Shaping a Nanobody to the Strand Edges of Filamin

An exposed β-strand offers backbone groups that a binder can pair with, but only if the neighboring side chains fit and any polar atoms they bury find partners. The target, filamin from Pancrustacea, poses this problem on a surface mixing hydrophobic and polar residues. All structures and outcomes here come from structure prediction, with no binding measured.

Target sequence: MKVYDVTAIKVKNVNNGTVGKPVVFLVETSQAGPGNLEVTVNGGRVPTSAQAQGQHTYAISFTPREAQNHTVELRFNGQDVPGSPFTCKHPFEC

Starting nanobody: QVQLQESGGGLVQAGGSLRLSCAASGSDLSYDLMGWYRQAPGKEREFVATISSGGSTNYADSVKGRFTISRDNAKNTVYLQMNSLKPEDTAVYYCAVQEFSGGRISNGPQYWGQGTQVTVSS

The two are predicted to dock like this:
């Protein structure tokens, strides 16, 4: 049986975007164990992208297209990551 | 199932160049995150570079400006152009693939190549 710990996942906002410029945050998963990270913004209406910065470090981004709140959901193996969901407000502040 | 085969490693003098290739078989890699990692003797495996399906790249600070990752989706191949090589670049270089779809990404790469040795002499 594989053991995982969603509470070991750390999230850090790297920059706050604006309409037309990306919001970026880092997700560090080295102590979380096996599983899948799932990211949605505004229920999936806003596309996301990811880049690896290490074997267990991911830069997640999305680009707001409207001056409104964006709710970010992070889940690991179907469970909310600590601090998720969180809201990036306009002007963007996560 | 995905199988990855690295090539292009070897012995080179400091300041030289090498180009690594990673040929993939078994799936369409146009939607996967592909990357290069390296492991020097006695050290943990470290991140070198990644390229997304959309062509976005990211590099470790220690290789920025010297290494370039690229991909050829028609050949299911990812490349690492390594210039201005230093002795500290000596390592086994591994190609790795990580599926990314619908906002879902695994914790760590899912598939690894067998590795190719790069040795940079001073």
């Amino acid at each position: 049986m594989k053991v995982y710990d969603v509470t070991a996942i750390k999230v850090k906002n790297v920059n706050n975007g604006t309409v037309g410029k990306p919001v970026v945050f880092l997700v560090e998963t080295s102590q979380a164990g096996p599983g899948n990270l799932e990211v949605t913004v505004n229920g999936g209406r806003v596309p996301t992208s990811a880049q690896a910065q290490g074997q267990h470090t991911y830069a997640i981004s999305f680009t707001p297209r409207e001056a409104q709140n964006h709710t970010v959901e992070l889940r690991f193996n179907g469970q909310d990551v600590p601090g998720s969901p969180f809201t990036c407000k306009h002007p963007f502040e996560c | 199932q995905v199988q990855l085969q690295e090539s292009g490693g070897g012995l080179v003098q400091a300041g030289g160049s090498l180009r690594l290739s990673c040929a993939a078989s078994g799936s369409d890699l146009s939607y996967d995150l592909m990357g290069w990692y390296r492991q020097a003797p006695g050290k943990e495996r470290e991140f070198v570079a990644t390229i997304s399906s959309g062509g976005s790249t990211n590099y470790a600070d220690s290789v920025k400006g010297r290494f370039t990752i690229s991909r050829d989706n028609a050949k299911n191949t990812v490349y690492l152009q390594m210039n201005s090589l230093k002795p500290e670049d000596t390592a086994v270089y591994y190609c790795a693939v990580q599926e990314f779809s619908g906002g879902r990404i695994s914790n760590g790469p899912q598939y690894w190549g067998q590795g190719t040795q790069v040795t940079v002499s001073s």

Residues are numbered sequentially along each chain, not by an antibody scheme. Initially, the binder's CDR3 loop pairs its backbone with filamin's Gly35, Leu37 and Val39, while CDR2 and the framework meet filamin's Gln51 to Gln55. Substitutions are always in the binder, and each mutant is compared with the parent sequence, the best design so far.

Mutant 1. S52G/T57S/F100D/G108H is predicted to hurt binding. The CDR2 substitutions remove marginal contacts with filamin's Gln51. In CDR3, Phe100 rested on filamin's Ser49 and Ala50, whereas Asp100 only grazes Ala50. His108 reaches filamin's Pro34 and Gly35 but gives up the glycine's backbone hydrogen bond to Tyr58. Lost hydrophobic packing may contribute, although no substitution is isolated.

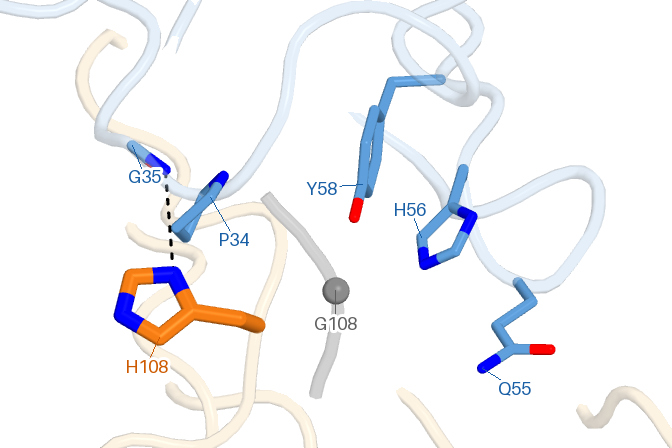
G108H near filamin's Pro34, Gly35 and Tyr58, with the old side chain gray, the new one orange and target residues blue. Here and below, any dashes link polar atoms that lie close in one sampled model; the discussion ignores those that don't recur across predictions.

Mutant 2. Predicted affinity for L33E/Q98N/G103Y/N107I falls sharply, and no reliable pose emerges. In CDR3, Gln98 hydrogen-bonds to filamin's Tyr58, Gly103 pairs with Val39, and Asn107 bonds to Thr29 and His56. A shorter amide at 98 may fall short, and isoleucine at 107 has no side-chain hydrogen bonds to offer.

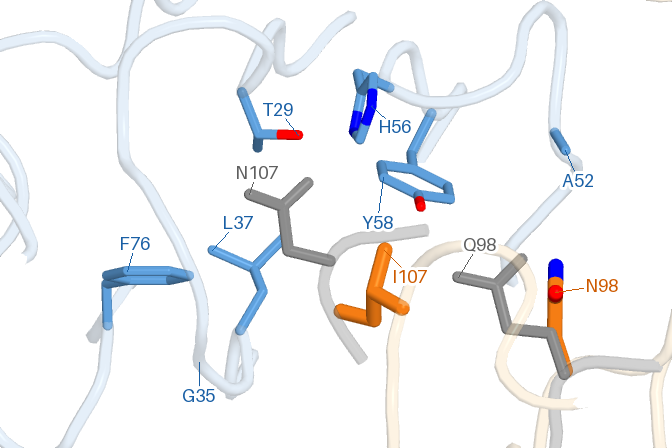
N107I and Q98N, laid onto the parent's pose, near filamin's Thr29, His56 and Tyr58.

Mutant 3. Once F100V/N107D is made, the modelled interaction is strengthened and the pose shifts. Val100 trades the phenylalanine's contact with filamin's Ser49 for Gln51, Ala52 and Tyr58, still touching Ala50. Asp107 retains hydrogen bonds to filamin's Thr29, His56 and Gly35 and adds Tyr58, though the Gly33 and Phe76 contacts go. A carboxylate plausibly suits this cluster of donors, but the credit is shared. This mutant becomes the parent sequence.

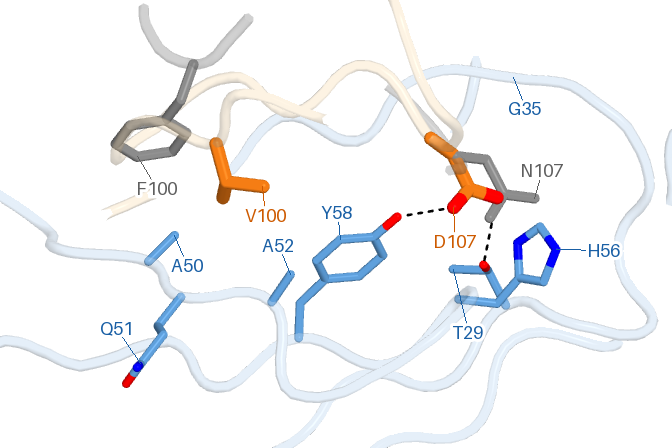
N107D and F100V among filamin's Thr29, Ala50, His56 and Tyr58.

Mutant 4. Introduced into the binder, S53A/G102L/R104K/D107I severely compromises predicted affinity, leaving no dependable pose. Binder positions 53, 102 and 104 make only light contacts in the parent. Isoleucine again removes the polar group at 107, the likeliest cause, though Leu102 could also crowd filamin's Thr48 to Ala50.

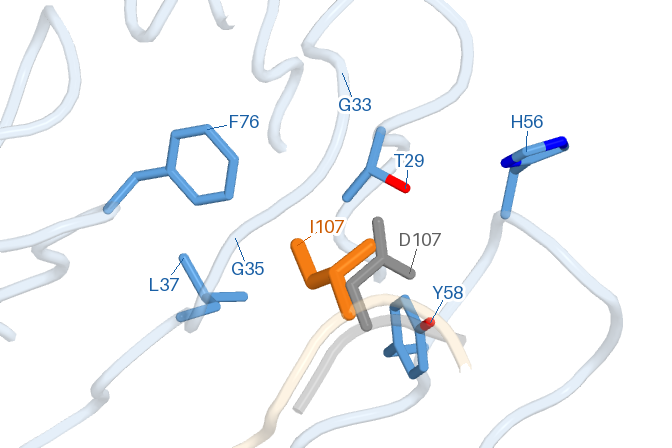
D107I near filamin's Thr29, His56 and Tyr58.

Mutant 5. With G54Q/I105Y, the modelled complex seems far more loosely bound and has no settled pose. The binder's Gly54 makes no lasting contact, whereas Ile105 pairs its backbone with filamin's Leu37 and nestles against Leu37, Ala50, Tyr58 and Ile60. Tyrosine may push an unpartnered hydroxyl into this hydrophobic patch.

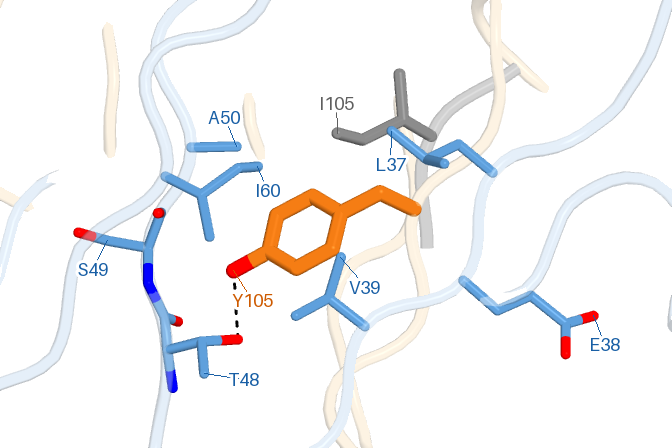
I105Y near filamin's Leu37, Ala50 and Ile60.

Mutant 6. S53R/G54E/G103K/I105Y is predicted to hurt binding badly, with no credible pose. Tyr105 recurs, joined by two charges in CDR2 and a lysine where Gly103 bonds through its backbone to filamin's Val39 and Thr48. The tyrosine is a common suspect, but the added charges cannot be cleared.

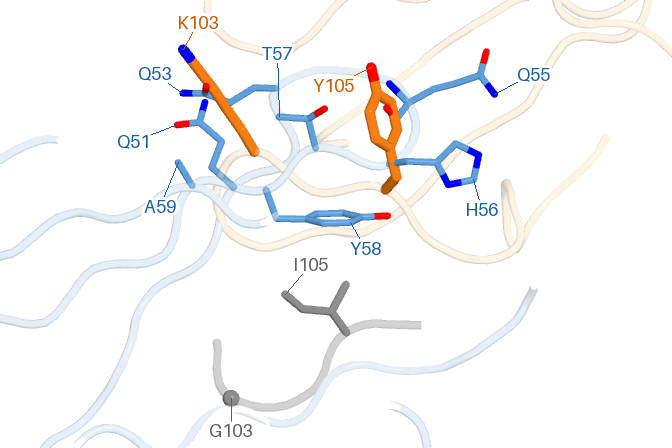
I105Y and G103K, laid onto the parent's pose, with filamin's Gln51, Gln53, Gln55 and Tyr58.

Mutant 7. Predicted affinity for V100Y/I105N drops steeply, and the pose becomes uncertain. The binder's Val100 and Ile105 both lie against filamin's Ala50 and Tyr58. Enlarging one and making the other polar probably spoils their shared hydrophobic contact.

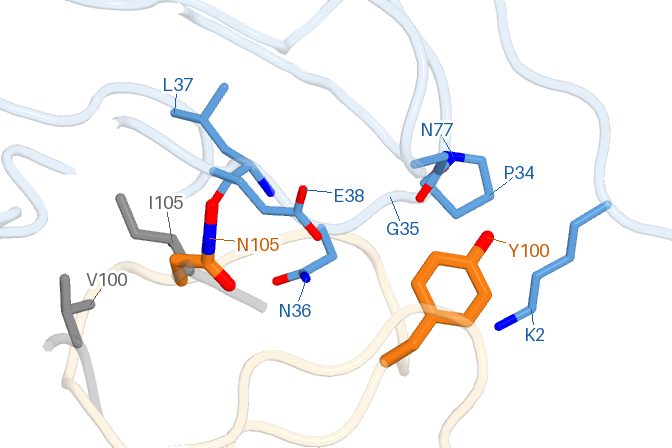
I105N and V100Y with filamin's Gly35, Asn36, Leu37 and Glu38.

Mutant 8. Once S56K/G102H is made, the modelled interaction is greatly undermined, with no convincing pose. Ser56 in CDR2 only brushes filamin's Gln53, and Gly102 skims Thr48 to Ala50, so lost contacts explain little. As with Leu102, the loop may need glycine's small size or flexibility.

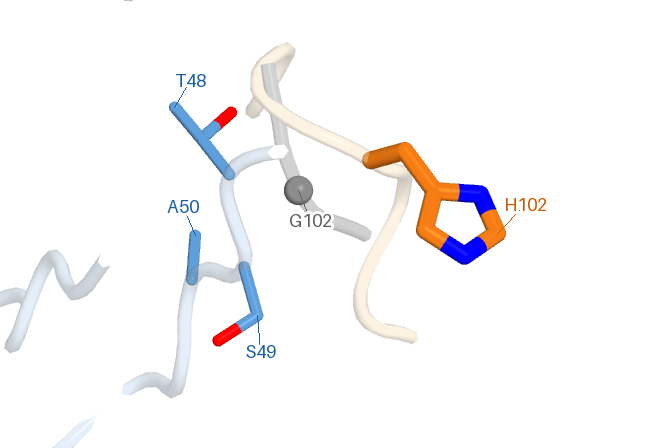
G102H beside filamin's Thr48, Ser49 and Ala50.

Mutant 9. Introduced into the binder, L33E/G103L gives a much poorer predicted affinity and no reliable pose. Leu33 in CDR1 covers filamin's Ala52 and Gly54, which offer glutamate no countercharge. Leucine at 103 may also disturb the backbone bonds to filamin's Val39 and Thr48.

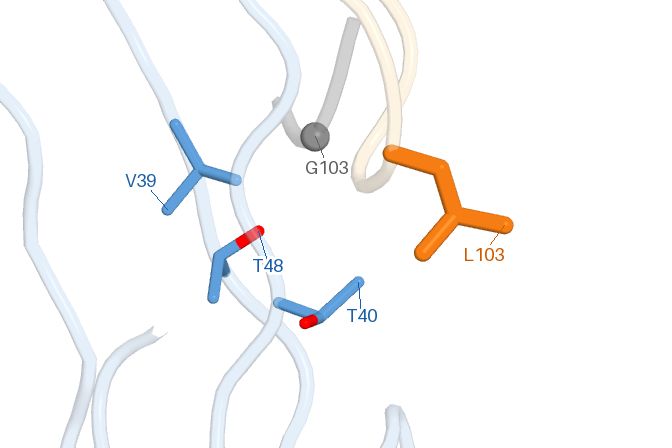
G103L beside filamin's Val39, Thr40 and Thr48.

Mutant 10. With V100L/I105Y/D107S/G108L, the modelled complex seems much looser and lacks a trustworthy pose. The suspect Tyr105 returns, and Ser107 is probably too short to bridge filamin's Thr29, His56 and Tyr58. These changes obscure whatever the leucines do at 100 and 108.

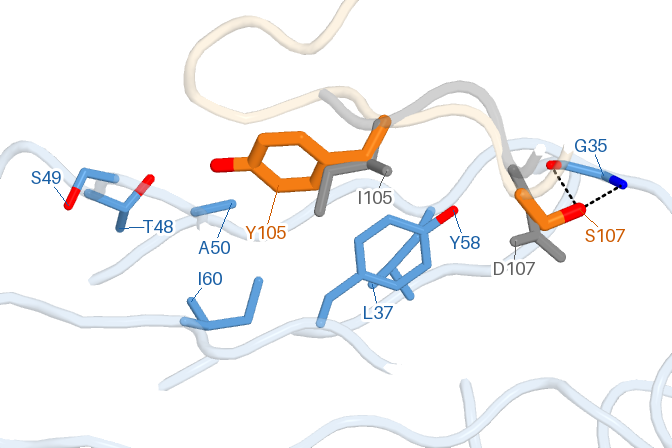
I105Y and D107S near filamin's Gly35, Leu37, Ala50 and Tyr58.

Mutant 11. T50I/S52Y is predicted to hurt binding severely, and no firm pose is found. In CDR2, Thr50 lightly touches filamin's Gly54 and Gln55, and Ser52 its Ala52. Such slight contacts do not explain the loss, though the larger replacements may lack room.

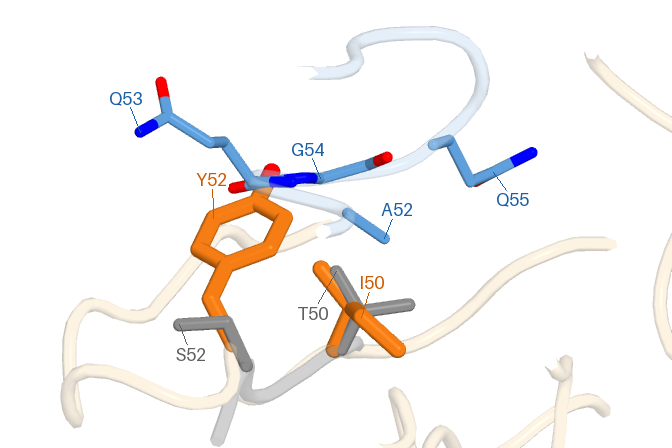
S52Y and T50I, laid onto the parent's pose, beside filamin's Ala52 to Gln55.

Mutant 12. Predicted affinity for L33N/V100W goes down sharply, with a shifted pose. Asn33 exchanges the leucine's packing for a hydrogen bond to filamin's Ala50 backbone. Trp100 spreads over filamin's Val39, Thr48 to Ala50 and Ile60, while the binder's Ile105 loses Ala50 and Ile60, and Gly103 loses its bond to Thr48. The indole appears to gain contacts at its neighbors' expense.

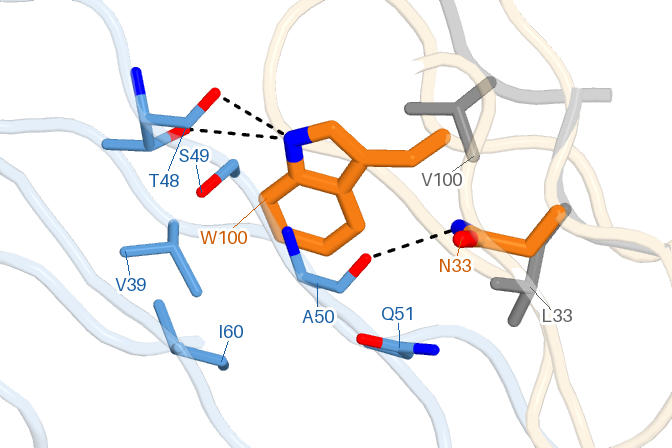
V100W and L33N, with the old binder laid onto the new pose, near filamin's Val39, Thr48, Ala50 and Ile60.

Mutant 13. Once G103N/I105F is made, the predicted interaction is strengthened. Asn103 keeps the backbone pairing with filamin's Val39 and adds a hydrogen bond to that backbone, losing the one to Thr48. Phe105 still pairs with filamin's Leu37 and lies against Leu37, Ala50 and Tyr58, though no longer Ile60. A ring evidently fits here, which suggests that tyrosine's hydroxyl was the earlier difficulty. Both substitutions pass into the parent sequence.

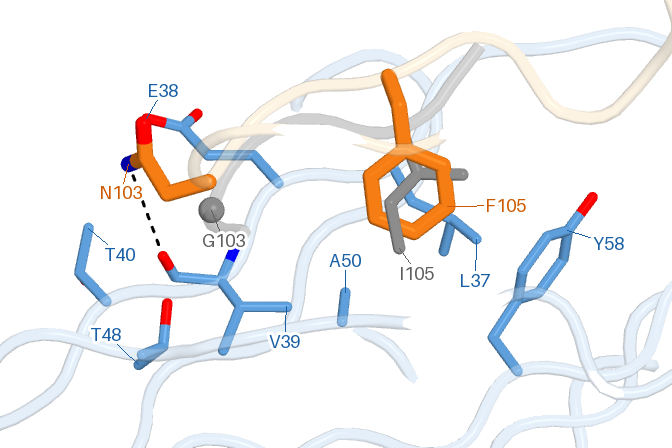
I105F and G103N near filamin's Leu37, Val39, Ala50 and Tyr58.

Mutant 14. Introduced into the binder, L33H/S56Y/V100F/D107W drastically lowers predicted affinity, leaving no credible pose. Every replacement is aromatic. Phe100 was accommodated in the starting design, although it might now crowd Phe105. Tryptophan at 107 is the stronger suspect, since it cannot reproduce the carboxylate's bonds to filamin's Thr29, His56 and Tyr58.

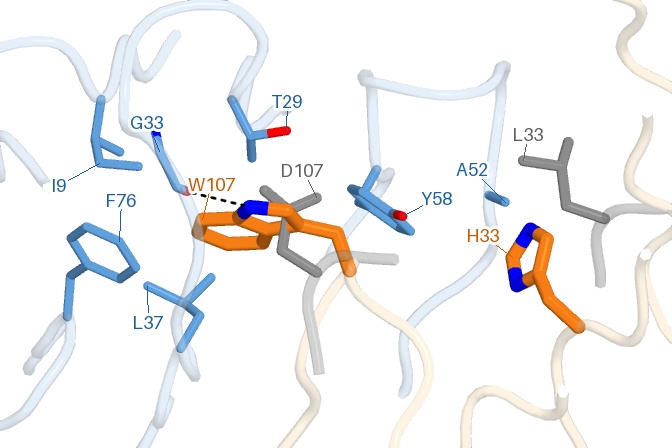
D107W and L33H with filamin's Thr29, Ala52, Tyr58 and Phe76.

Mutant 15. With L33Y/V100G, the modelled complex seems far less tightly bound, and its pose is unresolved. Glycine removes the side chain that touched filamin's Ala50, Ala52 and Tyr58, probably leaving a cavity. Tyrosine may also fit poorly where Leu33 met filamin's Gly54.

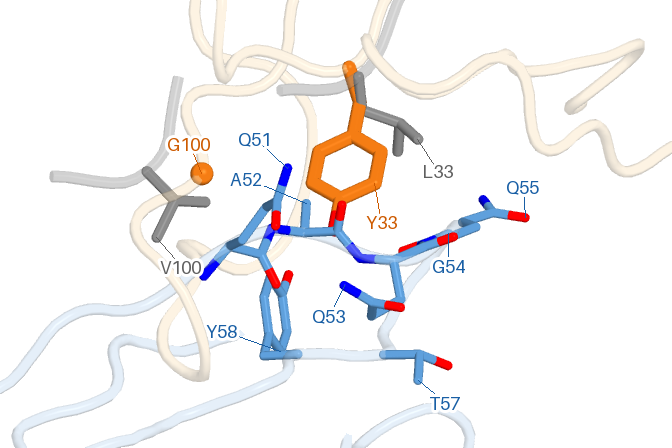
L33Y and V100G, laid onto the parent's pose, near filamin's Ala52, Gly54 and Tyr58.

Mutant 16. S56R/N103G/S106W/G108F is predicted to help binding. Arg56 turns a glancing contact with filamin's Gln53 into packing, and the restored Gly103 regains its backbone bond to Thr48. Trp106 trades the serine's hydrogen bond to filamin's Asn36 for packing over Gly35 and Asn36, while Phe108 merely grazes Gly35. The framework's Tyr37 also gains a hydrogen bond to filamin's Gln55. Broader coverage may explain the gain, but no substitution is isolated. All are kept.

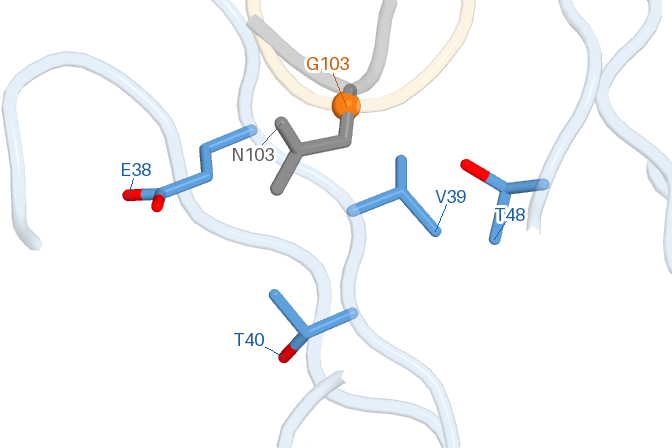
N103G beside filamin's Glu38, Val39, Thr40 and Thr48.

Mutant 16 is the best design overall, carrying S56R/F100V/I105F/S106W/N107D/G108F relative to the start. Its predicted binding is far better, and its interface is modelled with confidence.

Final nanobody: QVQLQESGGGLVQAGGSLRLSCAASGSDLSYDLMGWYRQAPGKEREFVATISSGGRTNYADSVKGRFTISRDNAKNTVYLQMNSLKPEDTAVYYCAVQEVSGGRFWDFPQYWGQGTQVTVSS

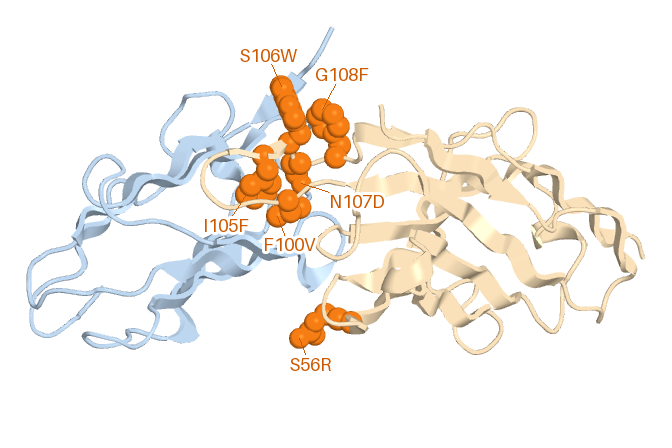
The final complex, with filamin pale blue, the binder pale orange and side chains that differ from the start as orange spheres.

The predictions favor a CDR3 whose backbone at 103, 105 and 107 pairs with filamin's Val39, Leu37 and Gly35. Position 103 accepts glycine or asparagine. Position 105 prefers a purely hydrophobic side chain, phenylalanine or isoleucine, against filamin's Leu37, Ala50 and Tyr58, with a compact valine beside it at 100. Position 107 favors aspartate, or else asparagine, among filamin's Thr29, His56 and Tyr58. The best model also keeps the binder's Leu33, Gln98 and Gly102, and accommodates Arg56 and Trp106 at the margins.

The predictions disfavor polar groups at 105, loss of the amide or carboxylate at 107, glycine, aspartate, tyrosine or tryptophan at 100, replacement of Leu33, and added bulk at 50, 52 or 102. Because every mutant combines substitutions, these preferences remain inferences.